# Side-chain replacements in an antibody Fv against an ArsR family regulator

The target was an ArsR family transcriptional regulator from Alphaproteobacteria.

Target sequence: MTSVHATLQRPENTAPIFAALGDPWRLSIVERLGEDGPLPTSRLNGPGSGVTRQGITKHLRVLEQAGLVESFRVGRDRFWRLRVEQLVIARRYLDQVSAEWEDRLARLKSLVEG

Starting Fv, numbered sequentially along each chain: VH: QVQLQESGPGLVKPSETLSLTCTVSGFSVSRGSWHWVRQAPGKGLEWLGVIGAEGATIYNTPFTSRLTISVDTSKNQFSLKLSSVTAADTAVYYCARYVYLSFQHWGQGTLVTVSS VL: EIVLTQSPDFQSVTPKEKVTITCRASQSIKYNLHWYQQKPDQSPKLLIKHASLLESGIPSRFSGSGSGTDFTLTINSLEAEDAATYYCQQNVSLLPTFGQGTKLEIK

Predicted complex (target, then binder):
Amino acid sequence: MTSVHATLQRPENTAPIFAALGDPWRLSIVERLGEDGPLPTSRLNGPGSGVTRQGITKHLRVLEQAGLVESFRVGRDRFWRLRVEQLVIARRYLDQVSAEWEDRLARLKSLVEG
Amino acid sequence: QVQLQESGPGLVKPSETLSLTCTVSGFSVSRGSWHWVRQAPGKGLEWLGVIGAEGATIYNTPFTSRLTISVDTSKNQFSLKLSSVTAADTAVYYCARYVYLSFQHWGQGTLVTVSS
Amino acid sequence: EIVLTQSPDFQSVTPKEKVTITCRASQSIKYNLHWYQQKPDQSPKLLIKHASLLESGIPSRFSGSGSGTDFTLTINSLEAEDAATYYCQQNVSLLPTFGQGTKLEIK
């Protein structure tokens, strides 16, 4: 029987997070904000990003709607920072799936070697 | 890999300016989020402020009138100046790098004593 | 300002026993709580991030739990080297704040 007392992450709770992260530009934004954040919008679309200013704002809105980033003002500039709560949820889901596969692989290895 | 080291005078007279430099190696100071944290003898950790990759600064409320944090990209350093010091500013000063919302890299700390 | 209050301020502990330290936030910080260990004359070291994620290289006897306002750091089988001061830190606001610290000493 499943342990329903653990805080398990279900597909319907995590799918929107993965949908928002399912774009290389949005993954790049998340990495930048994690490593270098908070950052103004202008630093997220600099040279080598491959994303226009209009495109970066659209990506930031997708991430914001998924709860992955938030904005605030410092002086005249709008800054963005990472919100990690949804990333923790996504990580827990992936850990759960990975643990199930490792258990299945361990059982298979035991049968083959054993 | 990323290493931070504080340097500066260990003794500062009251009413003068405390000045410290953090030298960064293994990473460019032109990126990242660079913080100062202090710890008075026998006391807890107190966050002072940050300078980000764009040079934007945010200071803890009690220090907004006295604190300046700046960056020197040519030397890969960032610095702290705290004006009008008193004995209450005696502390170990740490520089730190903030990554994914936590302080993952710290300098070894340097004691600054404010005394006549 | 978000105030973090740790309990206890000080605890004498016996090796191999389970130790718990609490951190209470003045308002909900969800999972935005991190734990640091500071040994005498050393800089702080990150132990636990985001309430429960163990930092690489930290022994598995350390664990973290909680969300919202109430958080716990647990050392399941205390080692002598764990004598240190422990701090919680929040980052929900733009102004990070630390708890006042909990000092653990070996009996």

Every structure and every effect on binding described here was computed, and none was measured.

## Heavy-chain loops at target residues 34 to 37

The first variant combined heavy-chain Ser33Gly + Tyr98Arg, in CDR-H1 and CDR-H3. The serine had only grazed target Gly37, and the tyrosine target Glu35. The pair was predicted to impair binding, so the starting design remained the baseline. No reliable binding mode emerged, and such faint original contacts did not explain the loss.

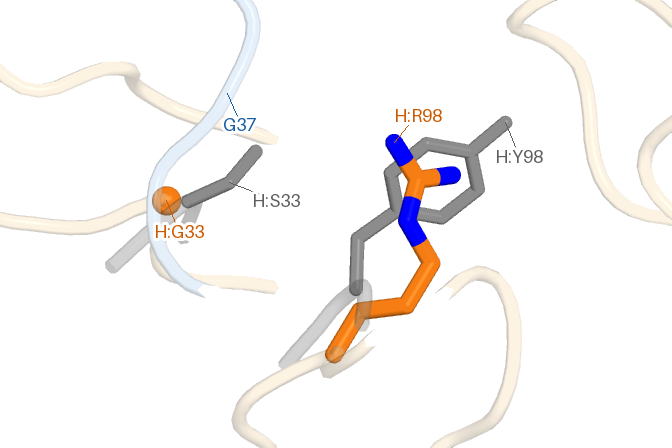
Heavy-chain Ser33Gly + Tyr98Arg near target Gly37, with old side chains in gray, new ones in orange and target residues in blue. Throughout, dashed lines are the polar contacts of just the one model drawn; the description keeps to bonds found in a majority of the models.

Heavy-chain Gly32Lys + Tyr100Lys altered the same loops. The backbone of Gly32 had hydrogen-bonded to target Asp36, while Tyr100 had shared a backbone hydrogen bond with target Gly34 and rested against target Gly34 and Leu82. Predicted affinity was lower, and the pair was dropped. The Fv could not be placed with confidence; losing an aromatic surface or crowding the glycine site might have been responsible.

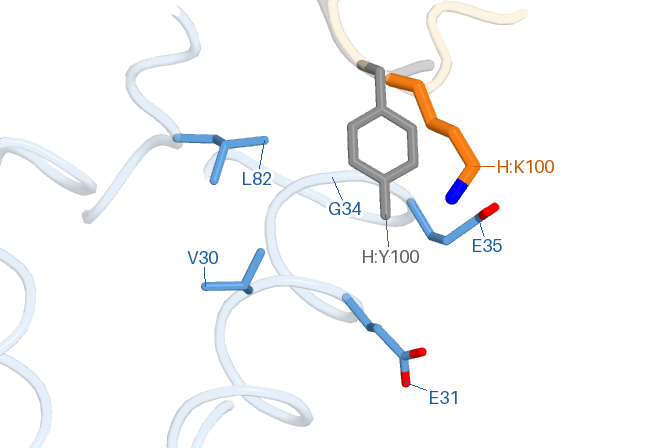
Heavy-chain Tyr100Lys, overlaid on the baseline pose, with target Val30, Glu31, Gly34, Glu35 and Leu82.

Heavy-chain Arg97Lys replaced a CDR-H3 arginine that held target Glu35 through both a salt bridge and a hydrogen bond to its backbone. It was predicted to be deleterious and was not kept. The modelled complex was again uncertain. Positive charge alone apparently did not suffice in this background, perhaps because lysine offers fewer hydrogen-bonding geometries than arginine.

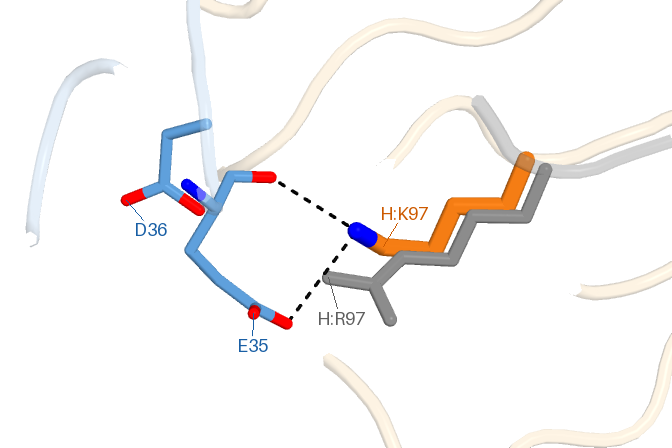
Heavy-chain Arg97Lys beside target Glu35 and Asp36.

## CDR-H2, CDR-L2 and CDR-L3 at the target's arginines and strands

In heavy-chain Glu54Gly + light-chain Ser52Glu, the original CDR-H2 glutamate had lain against target Pro40 and Arg43, forming a salt bridge with the latter, and the CDR-L2 serine had just reached target Arg92. Predicted binding was stronger, and the variant became the baseline. Heavy-chain Gly54 kept little contact, but light-chain Glu52 formed salt bridges with target Arg91 and Arg92. An acid plausibly suited these adjacent helical arginines, although neither replacement was tested alone.

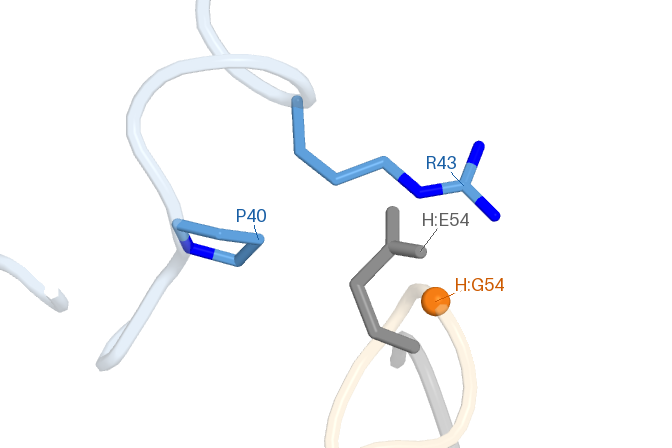
Heavy-chain Glu54Gly with target Pro40 and Arg43.

Light-chain Val92Tyr changed a CDR-L3 residue whose backbone hydrogen-bonded to target Arg81. This single replacement was predicted to improve binding and was carried forward. The tyrosine kept that bond, added a backbone hydrogen bond to target Arg83 and lay against the same arginine. Light-chain Lys30 no longer sat near the like charge of target Arg83, while light-chain Ser93 lost its bond to target Arg81. Aromatic rings pack well against arginine, which may have contributed alongside the reduced repulsion.

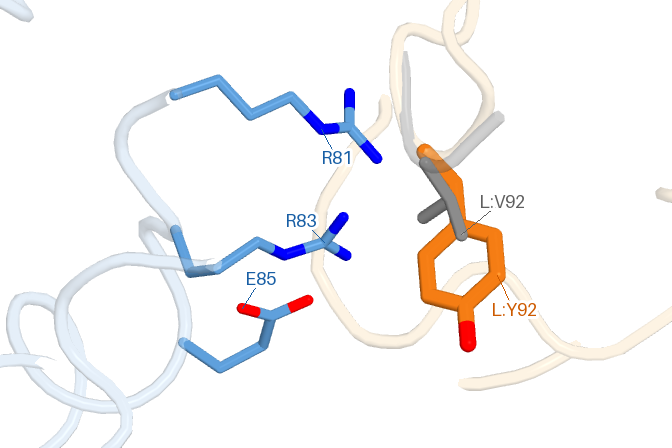
Light-chain Val92Tyr with target Arg81, Arg83 and Glu85.

Heavy-chain Gly52Met + light-chain Leu94Trp came next. The glycine had made no consistent contact, whereas the leucine had leaned on target Phe72 and Arg81. The pair was expected to enhance affinity and entered the baseline. The methionine settled against target Pro38 and Phe79, and heavy-chain Ile58 gained contact with target Val74, although heavy-chain Gly32 lost its hydrogen bond. Since the tryptophan only brushed the leucine's former partners, new hydrophobic packing by CDR-H2 was a reasonable but unproven explanation.

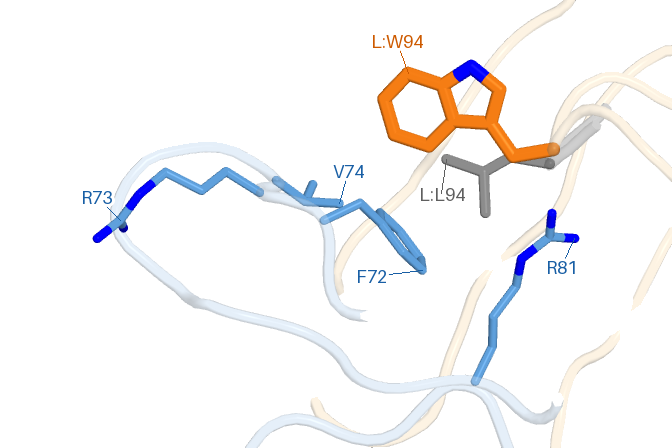
Light-chain Leu94Trp with target Phe72, Arg73, Val74 and Arg81.

Heavy-chain Gly54Glu + light-chain Leu53Thr replaced a glycine at the edge of target Arg43 and a leucine resting on target Arg91. Predicted affinity was essentially unchanged, and the baseline stood. The restored glutamate recovered its salt bridge, while the shorter threonine scarcely reached target Arg91. A gain and a loss may have cancelled, or both contacts may have mattered little.

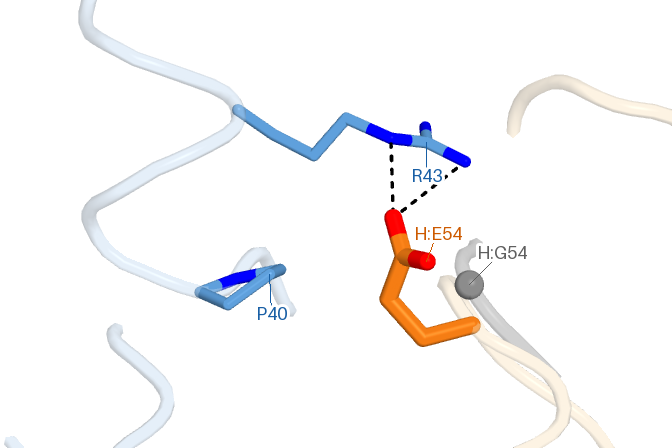
Heavy-chain Gly54Glu with target Pro40 and Arg43.

## CDR-H3 and the light chain around target residues 81 to 85

Heavy-chain Tyr100Phe + light-chain Tyr92Asp exchanged two tyrosines. The first had contacted target Gly34, and the second had covered target Arg83 while bonding through its backbone to target Arg81 and Arg83. The variant was predicted to be neutral and was not adopted. The phenylalanine preserved the backbone bond to target Gly34 and also touched target Leu82, suggesting that the hydroxyl was dispensable. The aspartate kept its backbone bonds and formed a salt bridge with target Arg83, a gain possibly offset by repulsion from target Glu85.

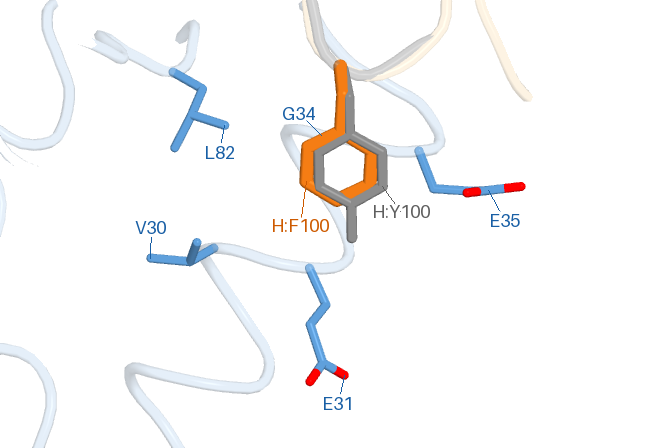
Heavy-chain Tyr100Phe with target Val30, Glu31, Gly34, Glu35 and Leu82.

Light-chain Lys30Phe replaced a CDR-L1 lysine lying against target Glu85. Predicted binding was about the same, so the lysine stayed. The phenylalanine made an equivalent contact, which implied that this position did not depend on positive charge.

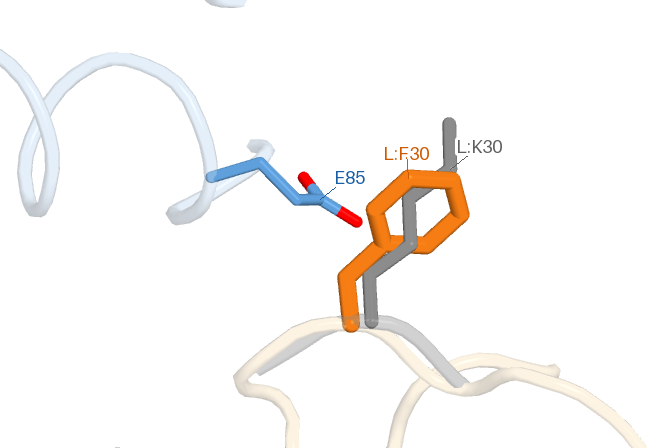
Light-chain Lys30Phe beside target Glu85.

## CDR-H1 at target residues 36 to 43

In heavy-chain Ser30Tyr + Ser33Pro, the first serine had bonded through its backbone to target Arg43, and the second had hydrogen-bonded to the backbone of target Gly37. No clear change in affinity was predicted, and both serines were retained. The tyrosine added packing and a hydrogen bond at target Arg43, and the proline sat against target Asp36 and Gly37. Heavy-chain Arg97 switched its salt bridge from target Glu35 to Asp36, so interactions seemed to have been traded without net benefit.

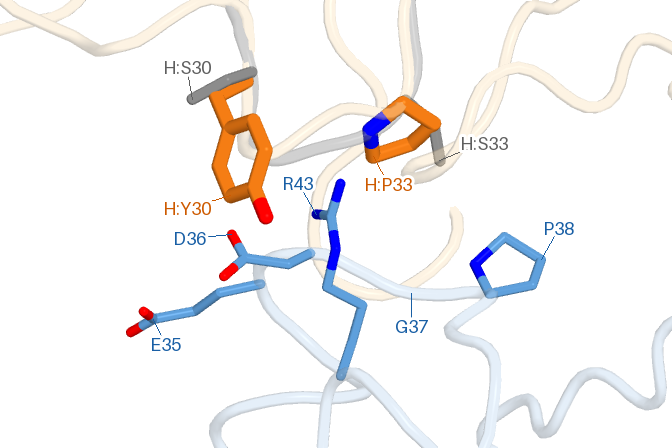
Heavy-chain Ser30Tyr + Ser33Pro with target Glu35, Asp36, Gly37, Pro38 and Arg43.

## The target's Val74 strand and Val88 helix

Heavy-chain Ile58Tyr + light-chain Tyr31Ile removed an isoleucine that touched target Val74 and a tyrosine that lay across target Val88 and Arg92, hydrogen-bonding to the arginine. The combination was predicted to be neutral and was set aside. Heavy-chain Tyr58 found no stable partner, but heavy-chain Met52 and light-chain Trp94 now reached target Val74. Light-chain Ile31 packed against target Val84, Glu85 and Val88. This redistributed packing may have compensated for the losses.

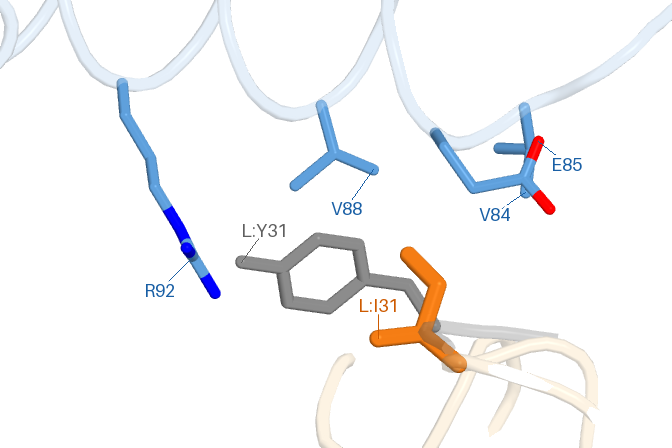
Light-chain Tyr31Ile with target Val84, Glu85, Val88 and Arg92.

Heavy-chain Ile58Leu + light-chain Pro96Phe changed the same isoleucine on target Val74, together with a CDR-L3 proline that had no persistent target contact. Predicted affinity stayed level, leaving the baseline in place. The leucine maintained the contact, as might be expected of an isomer, and the phenylalanine did not engage the target. Small gains and losses elsewhere apparently balanced.

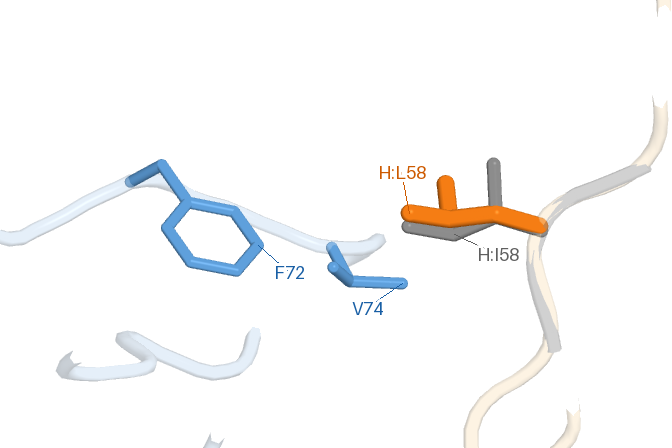
Heavy-chain Ile58Leu with target Phe72 and Val74.

Light-chain Tyr31Ile + Glu52Lys replaced the tyrosine on target Val88 and Arg92 and the glutamate bridging target Arg91 and Arg92. Binding was predicted to be much as before, and neither replacement was kept. The isoleucine again met target Val84, Glu85 and Val88, whereas the lysine made no lasting contact. The lost salt bridges therefore seemed dispensable here, although a new one between heavy-chain Arg31 and target Glu35 could have masked a cost.

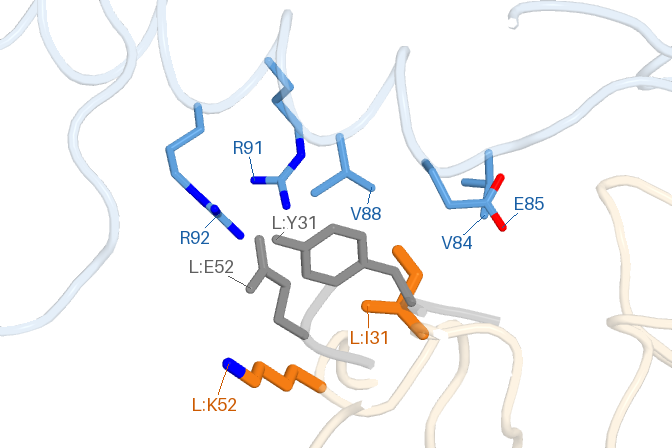
Light-chain Tyr31Ile + Glu52Lys with target Val84, Glu85, Val88, Arg91 and Arg92.

## CDR-H3 and the neighbouring light-chain loops

Heavy-chain Tyr98Glu + light-chain Trp94Gln replaced two aromatic residues. The tyrosine had skimmed target Glu35 and Gly37, and the tryptophan target Phe72 and Arg81. The pair was predicted to be beneficial and became the baseline. The glutamate remained marginal to the interface, but the glutamine packed against target Phe72. Light-chain Asn91 and Ser93 gained hydrogen bonds to target Arg81, and heavy-chain Ser33 exchanged its bond to target Gly37 for a backbone bond with target Asp36. Smaller side chains may have let the loops settle better, despite losses such as the bond from light-chain Asn32 to target Glu85. The two contributions could not be separated.

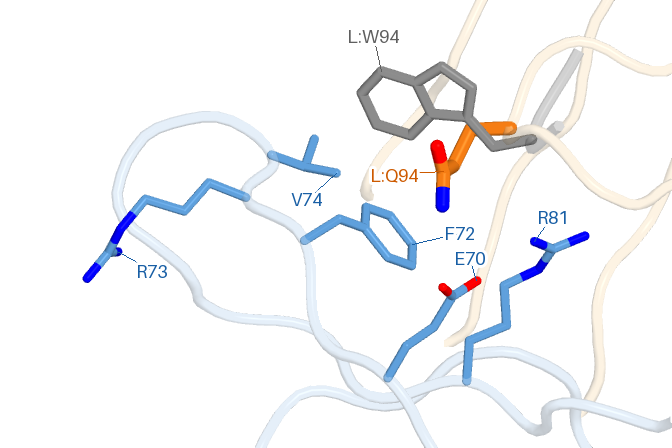
Light-chain Trp94Gln with target Glu70, Phe72, Arg73, Val74 and Arg81.

In heavy-chain Leu101Phe + light-chain Tyr31Gln, the leucine had rested on target Leu82 and Val84. The tyrosine had spanned target Glu85, Val88 and Arg92, with a hydrogen bond to the last. This variant was expected to reduce affinity and was discarded. The phenylalanine retained the leucine's partners and added target Arg81, whereas the glutamine hardly touched the helix. Because isoleucine had preserved packing there and been tolerated, lost hydrophobic contact was a plausible cause, though a poor fit of the phenylalanine was not excluded.

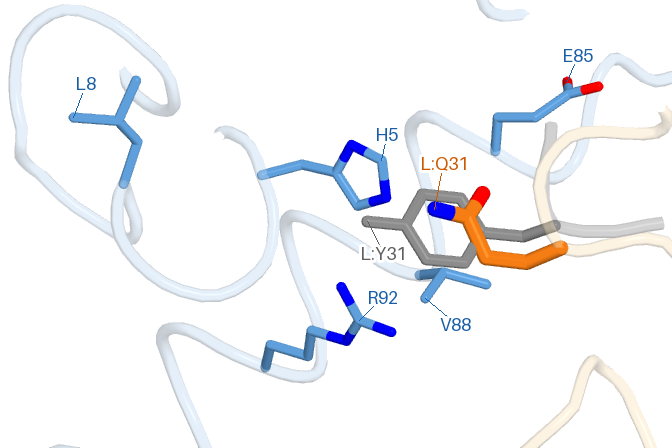
Light-chain Tyr31Gln with target His5, Leu8, Glu85, Val88 and Arg92.

Heavy-chain Arg97Lys + light-chain Tyr92Arg revisited the arginine holding target Glu35 and the tyrosine whose backbone bonded to target Arg81. Predicted binding was neither stronger nor weaker, and the baseline was kept. The lysine reproduced both interactions with target Glu35. The new arginine preserved the backbone bond and paired with target Glu70, but approached the like charges of target Arg81 and Arg83. The earlier penalty for lysine thus appeared to depend on context, and either the remodelled interface or the accompanying replacement may have absorbed it.

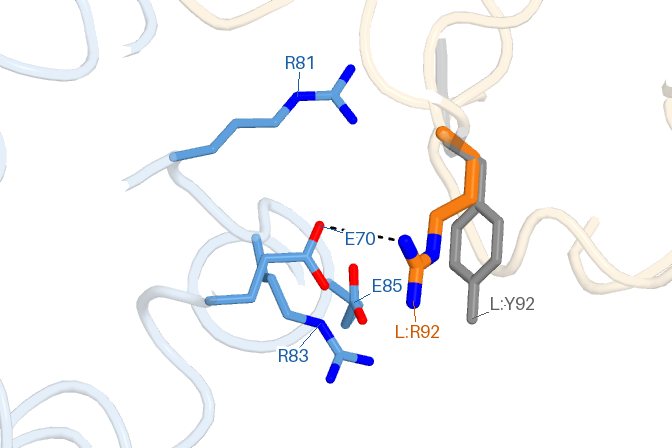
Light-chain Tyr92Arg with target Glu70, Arg81, Arg83 and Glu85.

Heavy-chain Tyr100Phe + light-chain Glu52Leu altered the tyrosine on target Gly34 and Leu82 and the glutamate paired with target Arg91 and Arg92. The effect was predicted to be neutral, and the variant was not adopted. The phenylalanine kept the tyrosine's contacts, and the leucine lay against target Arg92. Once more, neither the hydroxyl nor the salt bridges appeared essential.

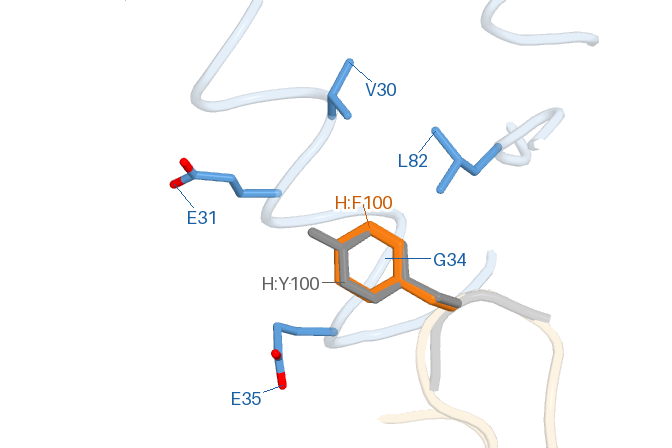
Heavy-chain Tyr100Phe among target Val30, Glu31, Gly34, Glu35 and Leu82.

## The interface as a whole

The best design carried heavy-chain Gly52Met + Glu54Gly + Tyr98Glu and light-chain Ser52Glu + Val92Tyr + Leu94Gln. Its predicted binding was far stronger than that of the starting design, and its interface was modelled with confidence.

Final Fv: VH: QVQLQESGPGLVKPSETLSLTCTVSGFSVSRGSWHWVRQAPGKGLEWLGVIMAGGATIYNTPFTSRLTISVDTSKNQFSLKLSSVTAADTAVYYCAREVYLSFQHWGQGTLVTVSS VL: EIVLTQSPDFQSVTPKEKVTITCRASQSIKYNLHWYQQKPDQSPKLLIKHAELLESGIPSRFSGSGSGTDFTLTINSLEAEDAATYYCQQNYSQLPTFGQGTKLEIK

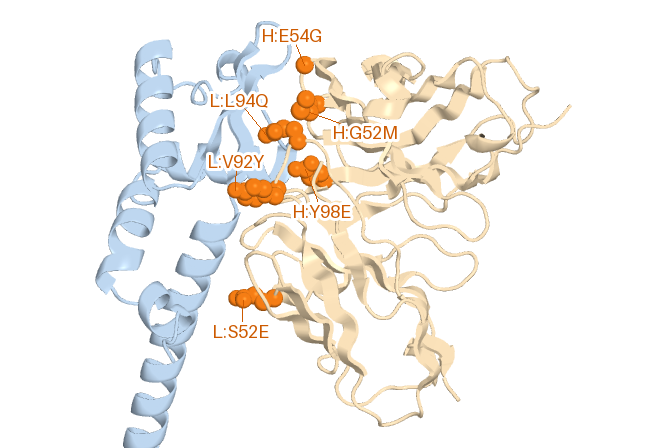
The whole final complex, with the target in pale blue, the Fv in pale orange and side chains differing from the start as orange spheres.

On the heavy chain, the predictions favored a positive residue at 97 facing target Glu35, with arginine the safer choice, and an aromatic ring at 100 over target Gly34 and Leu82. CDR-H1 held target Asp36, while hydrophobic heavy-chain residues at 52, 56 and 58 covered target Pro38, Val74 and Phe79, and heavy-chain Leu101 met target Leu82 and Val84.

On the light chain, they favored tyrosine or isoleucine at 31 against target Val88, and a CDR-L3 that hydrogen-bonded to target Arg81, with a medium-sized residue at 94 on target Phe72. Tyrosine in place of valine at light-chain 92 was the only individually isolated gain, although aspartate and arginine were tolerated in paired variants. Glutamate at light-chain 52 complemented target Arg91 and Arg92 but was replaceable.

The predictions argued against heavy-chain Gly32Lys + Tyr100Lys, heavy-chain Ser33Gly + Tyr98Arg, and heavy-chain Leu101Phe + light-chain Tyr31Gln, each judged only as a pair. They also gave little reason to expect higher affinity from an added salt bridge alone.